The starting design is an 87-residue minibinder that lays its second and third helices across the strands and adjoining loops of a DUF3630 domain-containing protein from Pseudomonas.

Target sequence: MTHPSSPPLREIYLSQTSDRELFNRLAGELAQGLGGTWTAQINGLDQRYWDLAVEGQTITLHLEHYLGIMLLVEDADPDWIASERFQAVVRRLQTD

Starting binder: VSQEDIDAMAAYFQKLIDEIENPADRAQLERQLKLTKHTLEKALRILEESGGAEKPAKRLKLSFGSAFAPMEGLVEAAKEKQARENQ

On binder helix 2, Leu35 rests against target Leu9, Tyr49, Thr60 and Leu72, while binder Arg31, Lys34 and Lys42 pair with surrounding acidic side chains. Helix 3 reaches target Ile42, Gln47, Glu64 and Tyr66. All structures and binding effects described here, however plausible, are computed rather than measured.

In round 1, introducing Lys34→Glu into the binder is predicted to lower binding sharply. The lysine forms a salt bridge with target Glu74, hydrogen-bonds to Ser6 and the Pro7 backbone, and touches Leu9. The variant has no reliable pose, probably because glutamate puts like charges face to face.

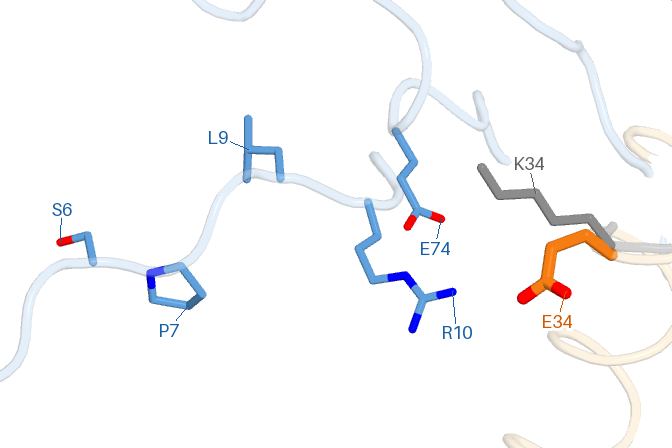
Lys34→Glu near target Ser6, Pro7, Leu9, Arg10 and Glu74, with the old side chain gray, the new one orange and the target's residues blue. The close-ups each come from a single predicted structure, whose polar contacts are dashed; the discussion ignores those that don't recur across predictions.

Round 2 tests Arg31→Glu, and the computed effect is strongly unfavorable. Arginine bridges target Asp51 and Glu74, lies against Thr58 and hydrogen-bonds to Thr60. A shorter, negative side chain would presumably be repelled here, and the variant cannot be placed with confidence.

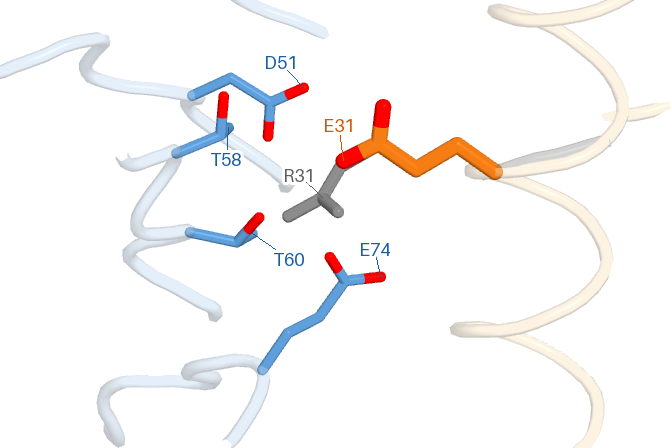
Arg31→Glu laid onto the earlier pose, with target Asp51, Thr58, Thr60 and Glu74.

Predicted affinity for Gln32→Asn + Leu35→Asp, in round 3, is severely compromised. Binder Gln32 originally lies on target Ile42 and Tyr49, beside the largely nonpolar patch under binder Leu35, and no dependable pose emerges once both change. Burying aspartate is a likely cost, but the substitutions are not tested separately.

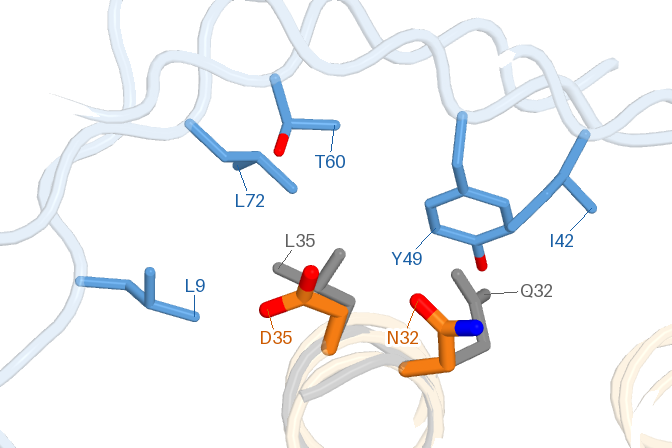
Gln32→Asn + Leu35→Asp laid onto the earlier pose, with target Leu9, Ile42, Tyr49, Thr60 and Leu72.

Introducing Ala43→Gln in round 4 is expected to raise binding. This helix 2 alanine makes no steady contact, whereas glutamine hydrogen-bonds to target Glu64 and rests on Leu67. Its greater reach apparently extends the interface, and the variant becomes the running best.

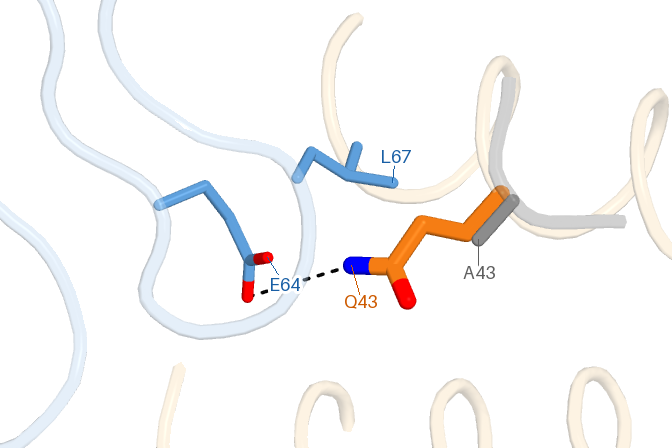
Ala43→Gln with target Glu64 and Leu67.

For Pro70→Leu, in round 5, the modelled effect is neutral. The helix 3 proline only grazes target Ile42 and Gly44, while leucine settles against Ile42, Gln47 and Tyr49. Binder Ser66 loses its hydrogen bond to target Gln47, which may offset the added packing. The running best keeps proline.

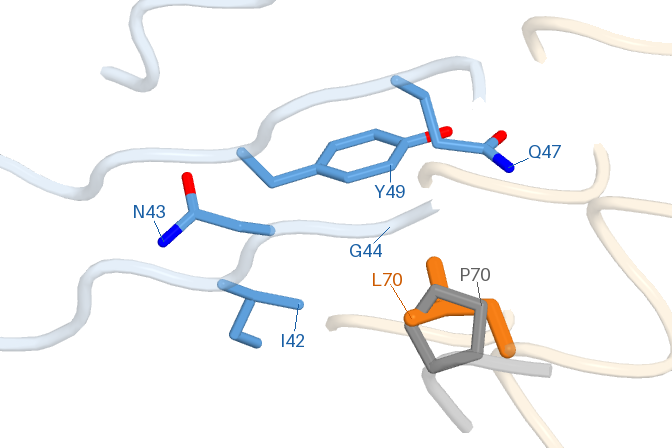
Pro70→Leu with target Ile42, Gly44, Gln47 and Tyr49.

In round 6, predicted affinity for His38→Tyr is improved. Both rings touch target Leu9 and hydrogen-bond to Glu11, but tyrosine also reaches Leu72, plausibly covering more nonpolar surface. Nearby, binder Lys34 shifts its packing from target Leu9 to Glu74. Tyr38 joins Gln43 in the running best.

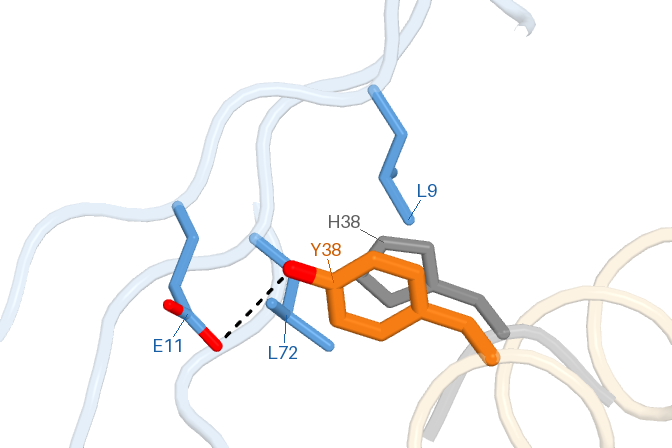
His38→Tyr with target Leu9, Glu11 and Leu72.

Introducing Thr39→Ser in round 7 is predicted to leave binding intact. Serine preserves the hydrogen bond to target His62 and also reaches Glu64, suggesting that either small hydroxyl side chain serves. Threonine is retained.

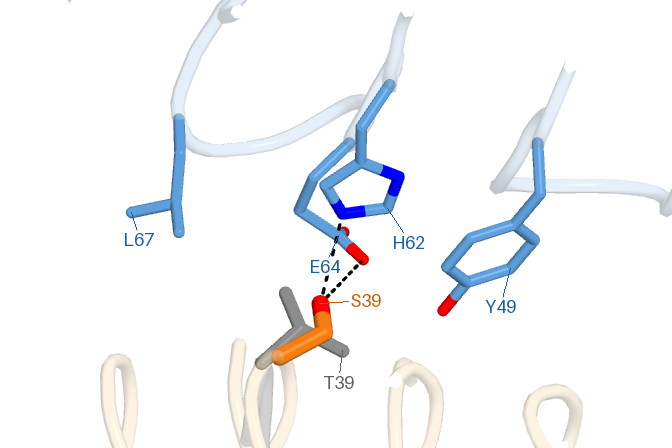
Thr39→Ser with target Tyr49, His62, Glu64 and Leu67.

Round 8 combines Gln32→His + Tyr38→Gln, with an unfavorable computed effect. His32 gains a hydrogen bond to target Asp51 but leaves Tyr49. Binder Gln38 bonds to target Glu74, giving up the ring's contacts with Leu9, Glu11 and Leu72. Meanwhile binder Arg31 and Lys34 switch salt bridges from target Glu74 to Asp75. Lost packing may outweigh the new polar contacts, though neither substitution can be blamed alone. Both are dropped.

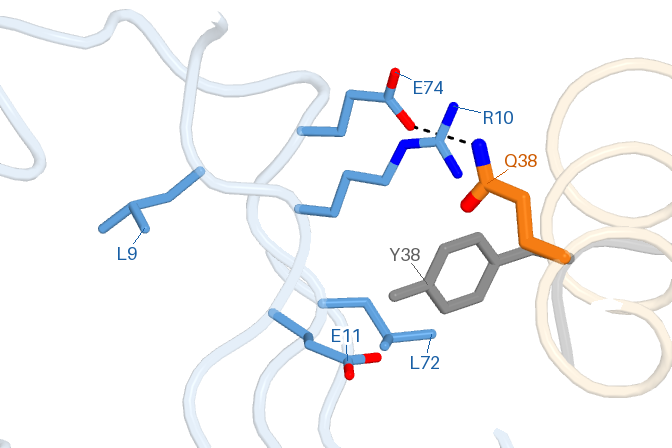
Tyr38→Gln with target Leu9, Glu11, Leu72 and Glu74.

Modelled affinity for Thr36→Phe, in round 9, is greatly compromised. Threonine only brushes target Tyr49. Phenylalanine packs against it, and binder Thr39 gains a hydrogen bond to it, but binder Tyr38, Gln43 and Leu62 lose their packing on target Leu72, Leu67 and Tyr66, respectively. The bulky ring may disturb how both helices sit.

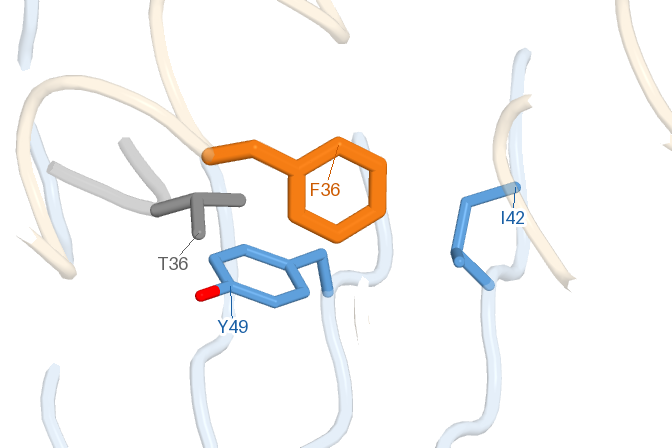
Thr36→Phe with target Ile42 and Tyr49.

In round 10, introducing Thr36→Lys is expected to lower binding steeply. No trustworthy pose remains to show what replaces the light touch on target Tyr49. Since an aromatic and a charged replacement both fare badly, limited room is a reasonable inference. Thr36 stays in the binder.

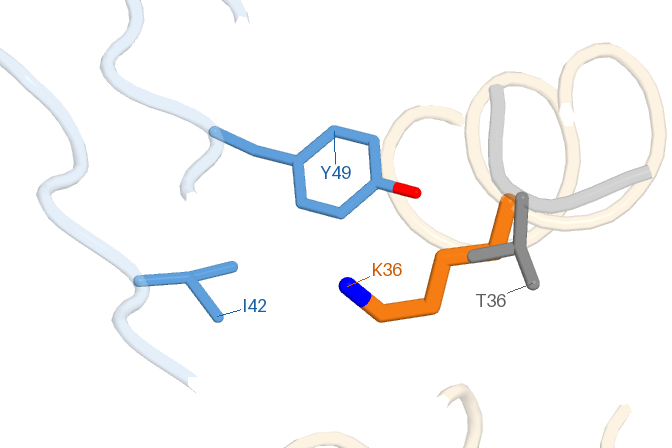
Thr36→Lys with target Ile42 and Tyr49.

Round 11 tests Leu62→Tyr on helix 3, and the predicted effect is neutral. Tyrosine keeps leucine's contact with target Tyr66 and adds packing and a hydrogen bond to Asp46. A bond to this loop may do little more than replace one to water. The running best is unchanged.

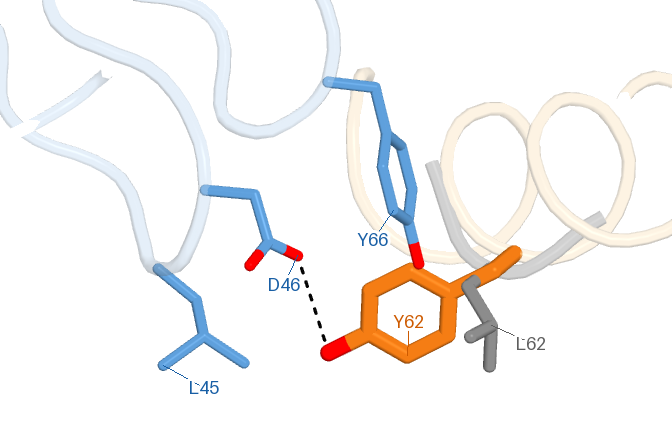
Leu62→Tyr with target Leu45, Asp46 and Tyr66.

Computed affinity for Ala67→Arg, in round 12, is compromised. Alanine scarcely meets target Gln47, whereas arginine hydrogen-bonds to it and forms salt bridges with Asp46 and Glu64. Yet, as in round 9, binder Thr39 engages target Tyr49 while binder Tyr38, Gln43 and Leu62 lose packing. Attractive local contacts seem to come at the expense of overall fit, and alanine is kept.

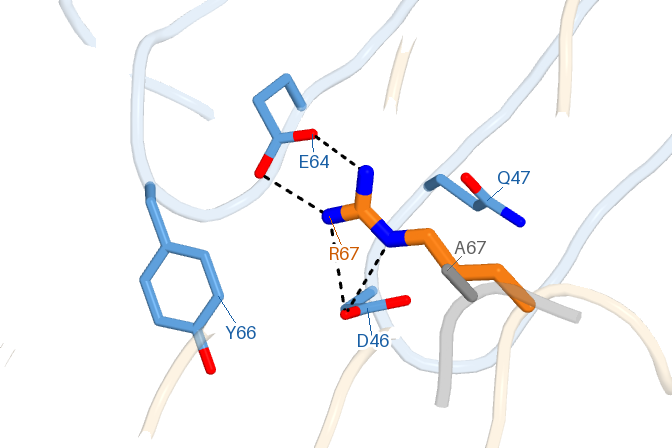
Ala67→Arg with target Asp46, Gln47, Glu64 and Tyr66.

Introducing Arg59→Leu in round 13 is predicted to lower binding greatly. Both side chains lie against target Tyr66, so the contacts do not explain the result. Removing positive charge near an acidic surface is one possible cause. Arginine remains.

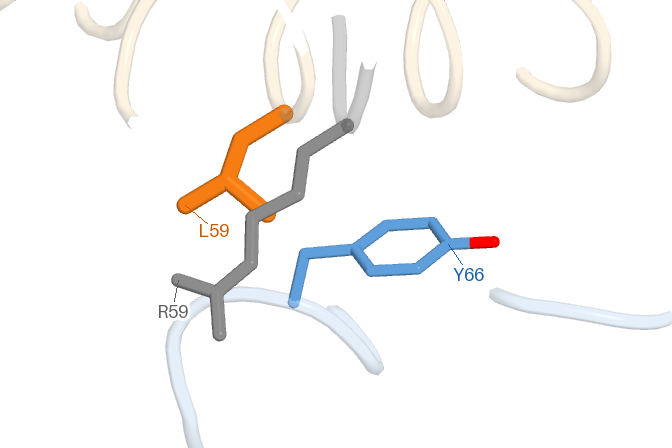
Arg59→Leu with target Tyr66.

For Leu62→Arg, in round 14, the modelled effect is favorable. Arginine maintains the packing on target Tyr66 and adds a salt bridge to Asp46, a charge pairing that neither leucine nor tyrosine offers and a likely source of the gain. Binder Lys34 and Ser66 also pick up contacts with target Leu9 and Leu45, respectively. Arg62 enters the running best.

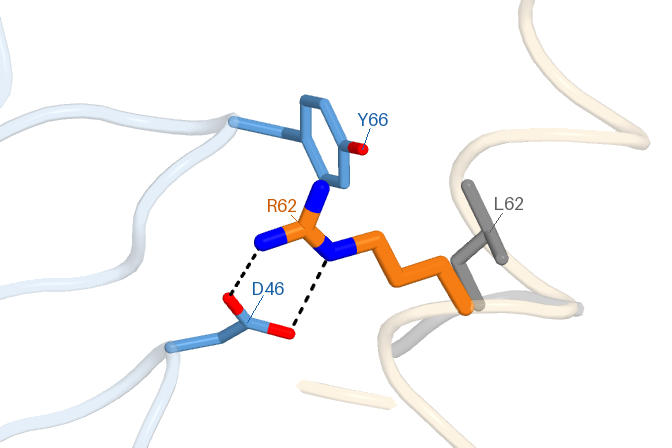
Leu62→Arg with target Asp46 and Tyr66.

In round 15, predicted affinity for Gln43→Leu is essentially unaltered. Leucine gives up the hydrogen bond to target Glu64 but still covers Leu67, suggesting that the bond is dispensable. Binder Thr39 gains a contact while Lys34 and Ser66 lose some, with little net effect. Glutamine stays.

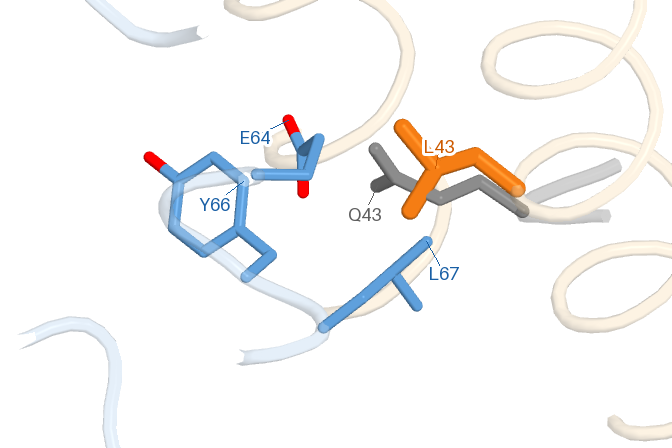
Gln43→Leu with target Glu64, Tyr66 and Leu67.

Introducing Gln43→Met in round 16 is expected to leave binding intact. Methionine lies along target Glu64, Tyr66 and Leu67 without glutamine's hydrogen bond. Glutamine, leucine and methionine all reach Leu67, which alanine does not, so this packing is probably what the position contributes. The running best is unchanged.

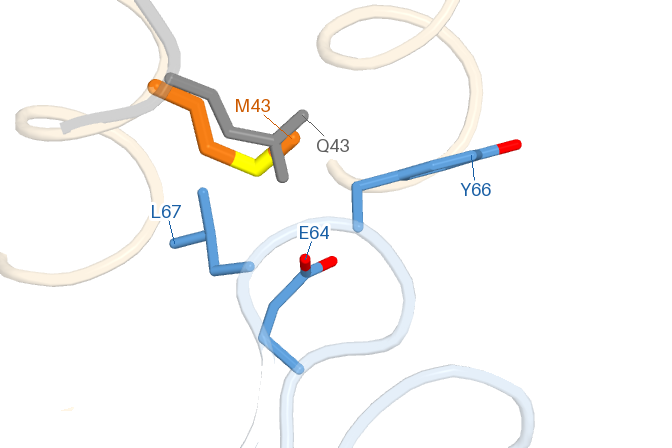
Gln43→Met with target Glu64, Tyr66 and Leu67.

Round 17 combines Lys34→Arg + Pro70→Leu, with a favorable computed effect. Arginine keeps the salt bridge to target Glu74 but sheds lysine's other contacts, while leucine packs against target Ile42, Gly44 and Tyr49. Binder Gln28 gains a hydrogen bond to target Asp51, and binder Ser63 a backbone hydrogen bond with target Gln47, although binder Gln32 leaves target Ile42. Leu70 alone is neutral in an earlier background and Arg34 is untested alone, so the credit belongs to the pair. Both are carried forward.

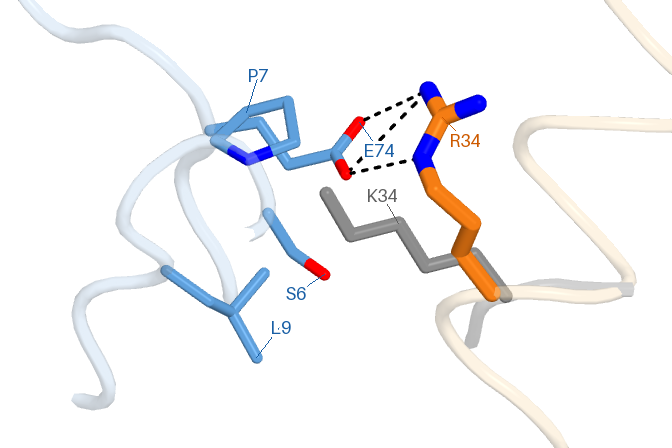
Lys34→Arg with target Ser6, Pro7, Leu9 and Glu74.

Predicted affinity for Tyr38→His, in round 18, is about the same. Histidine retains contact with target Leu9 and the hydrogen bond to Glu11, but no longer packs against Glu11 or Leu72. Tyrosine's advantage in round 6 may therefore depend on the rest of the interface, in a way the contacts do not explain. Tyrosine is kept.

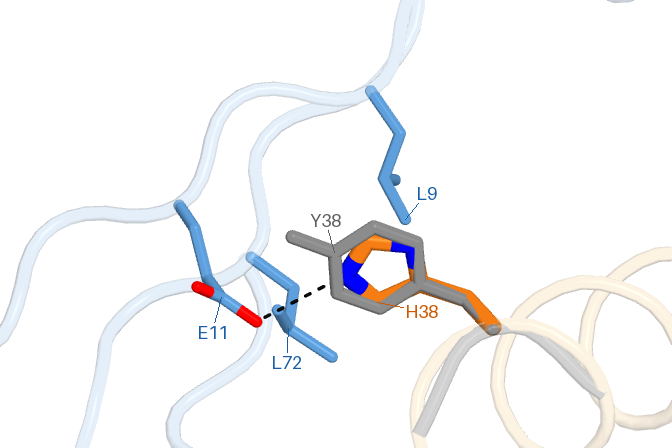
Tyr38→His with target Leu9, Glu11 and Leu72.

The best design overall is that of round 17, carrying Lys34→Arg + His38→Tyr + Ala43→Gln + Leu62→Arg + Pro70→Leu. Its interface is modelled with confidence, and its predicted binding is far better than that of the start.

Final binder: VSQEDIDAMAAYFQKLIDEIENPADRAQLERQLRLTKYTLEKQLRILEESGGAEKPAKRLKRSFGSAFALMEGLVEAAKEKQARENQ

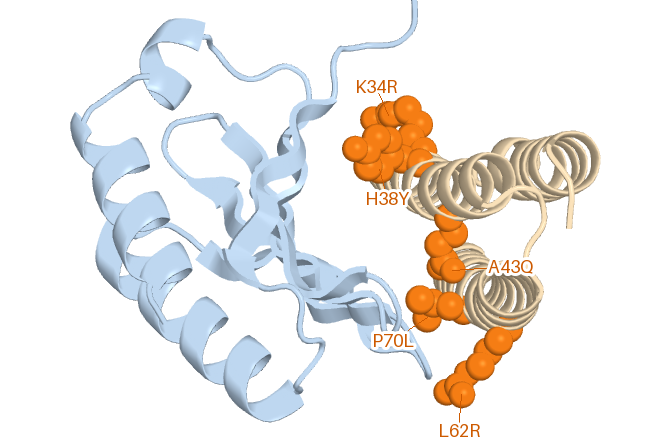
The final complex, with the target pale blue, the binder pale orange and the side chains that differ from the start as orange spheres.

Against this target, the predictions favor a nonpolar center bordered by positive charge. On binder helix 2, this means Leu35 over target Leu9, Tyr49 and Leu72, arginine at 31 for target Asp51 and Glu74, and basic side chains at 34 and 42 for target Glu74 and Glu11. Binder position 38 suits a hydrogen-bonding ring, 39 a small hydroxyl side chain, and 43 one long enough to reach target Leu67. On helix 3, they favor arginines at 59 and 62 against target Tyr66, the latter also pairing with target Asp46. Binder Leu70, over target Ile42 and Tyr49, is favored in company with binder Arg34.

The predictions argue against acidic residues at binder positions 31 and 34, leucine at 59, and large side chains at 36 or 67. From paired substitutions only, they also caution against aspartate at 35 and glutamine at 38. A new contact appears most useful when the rest of the binder can stay seated as it forms.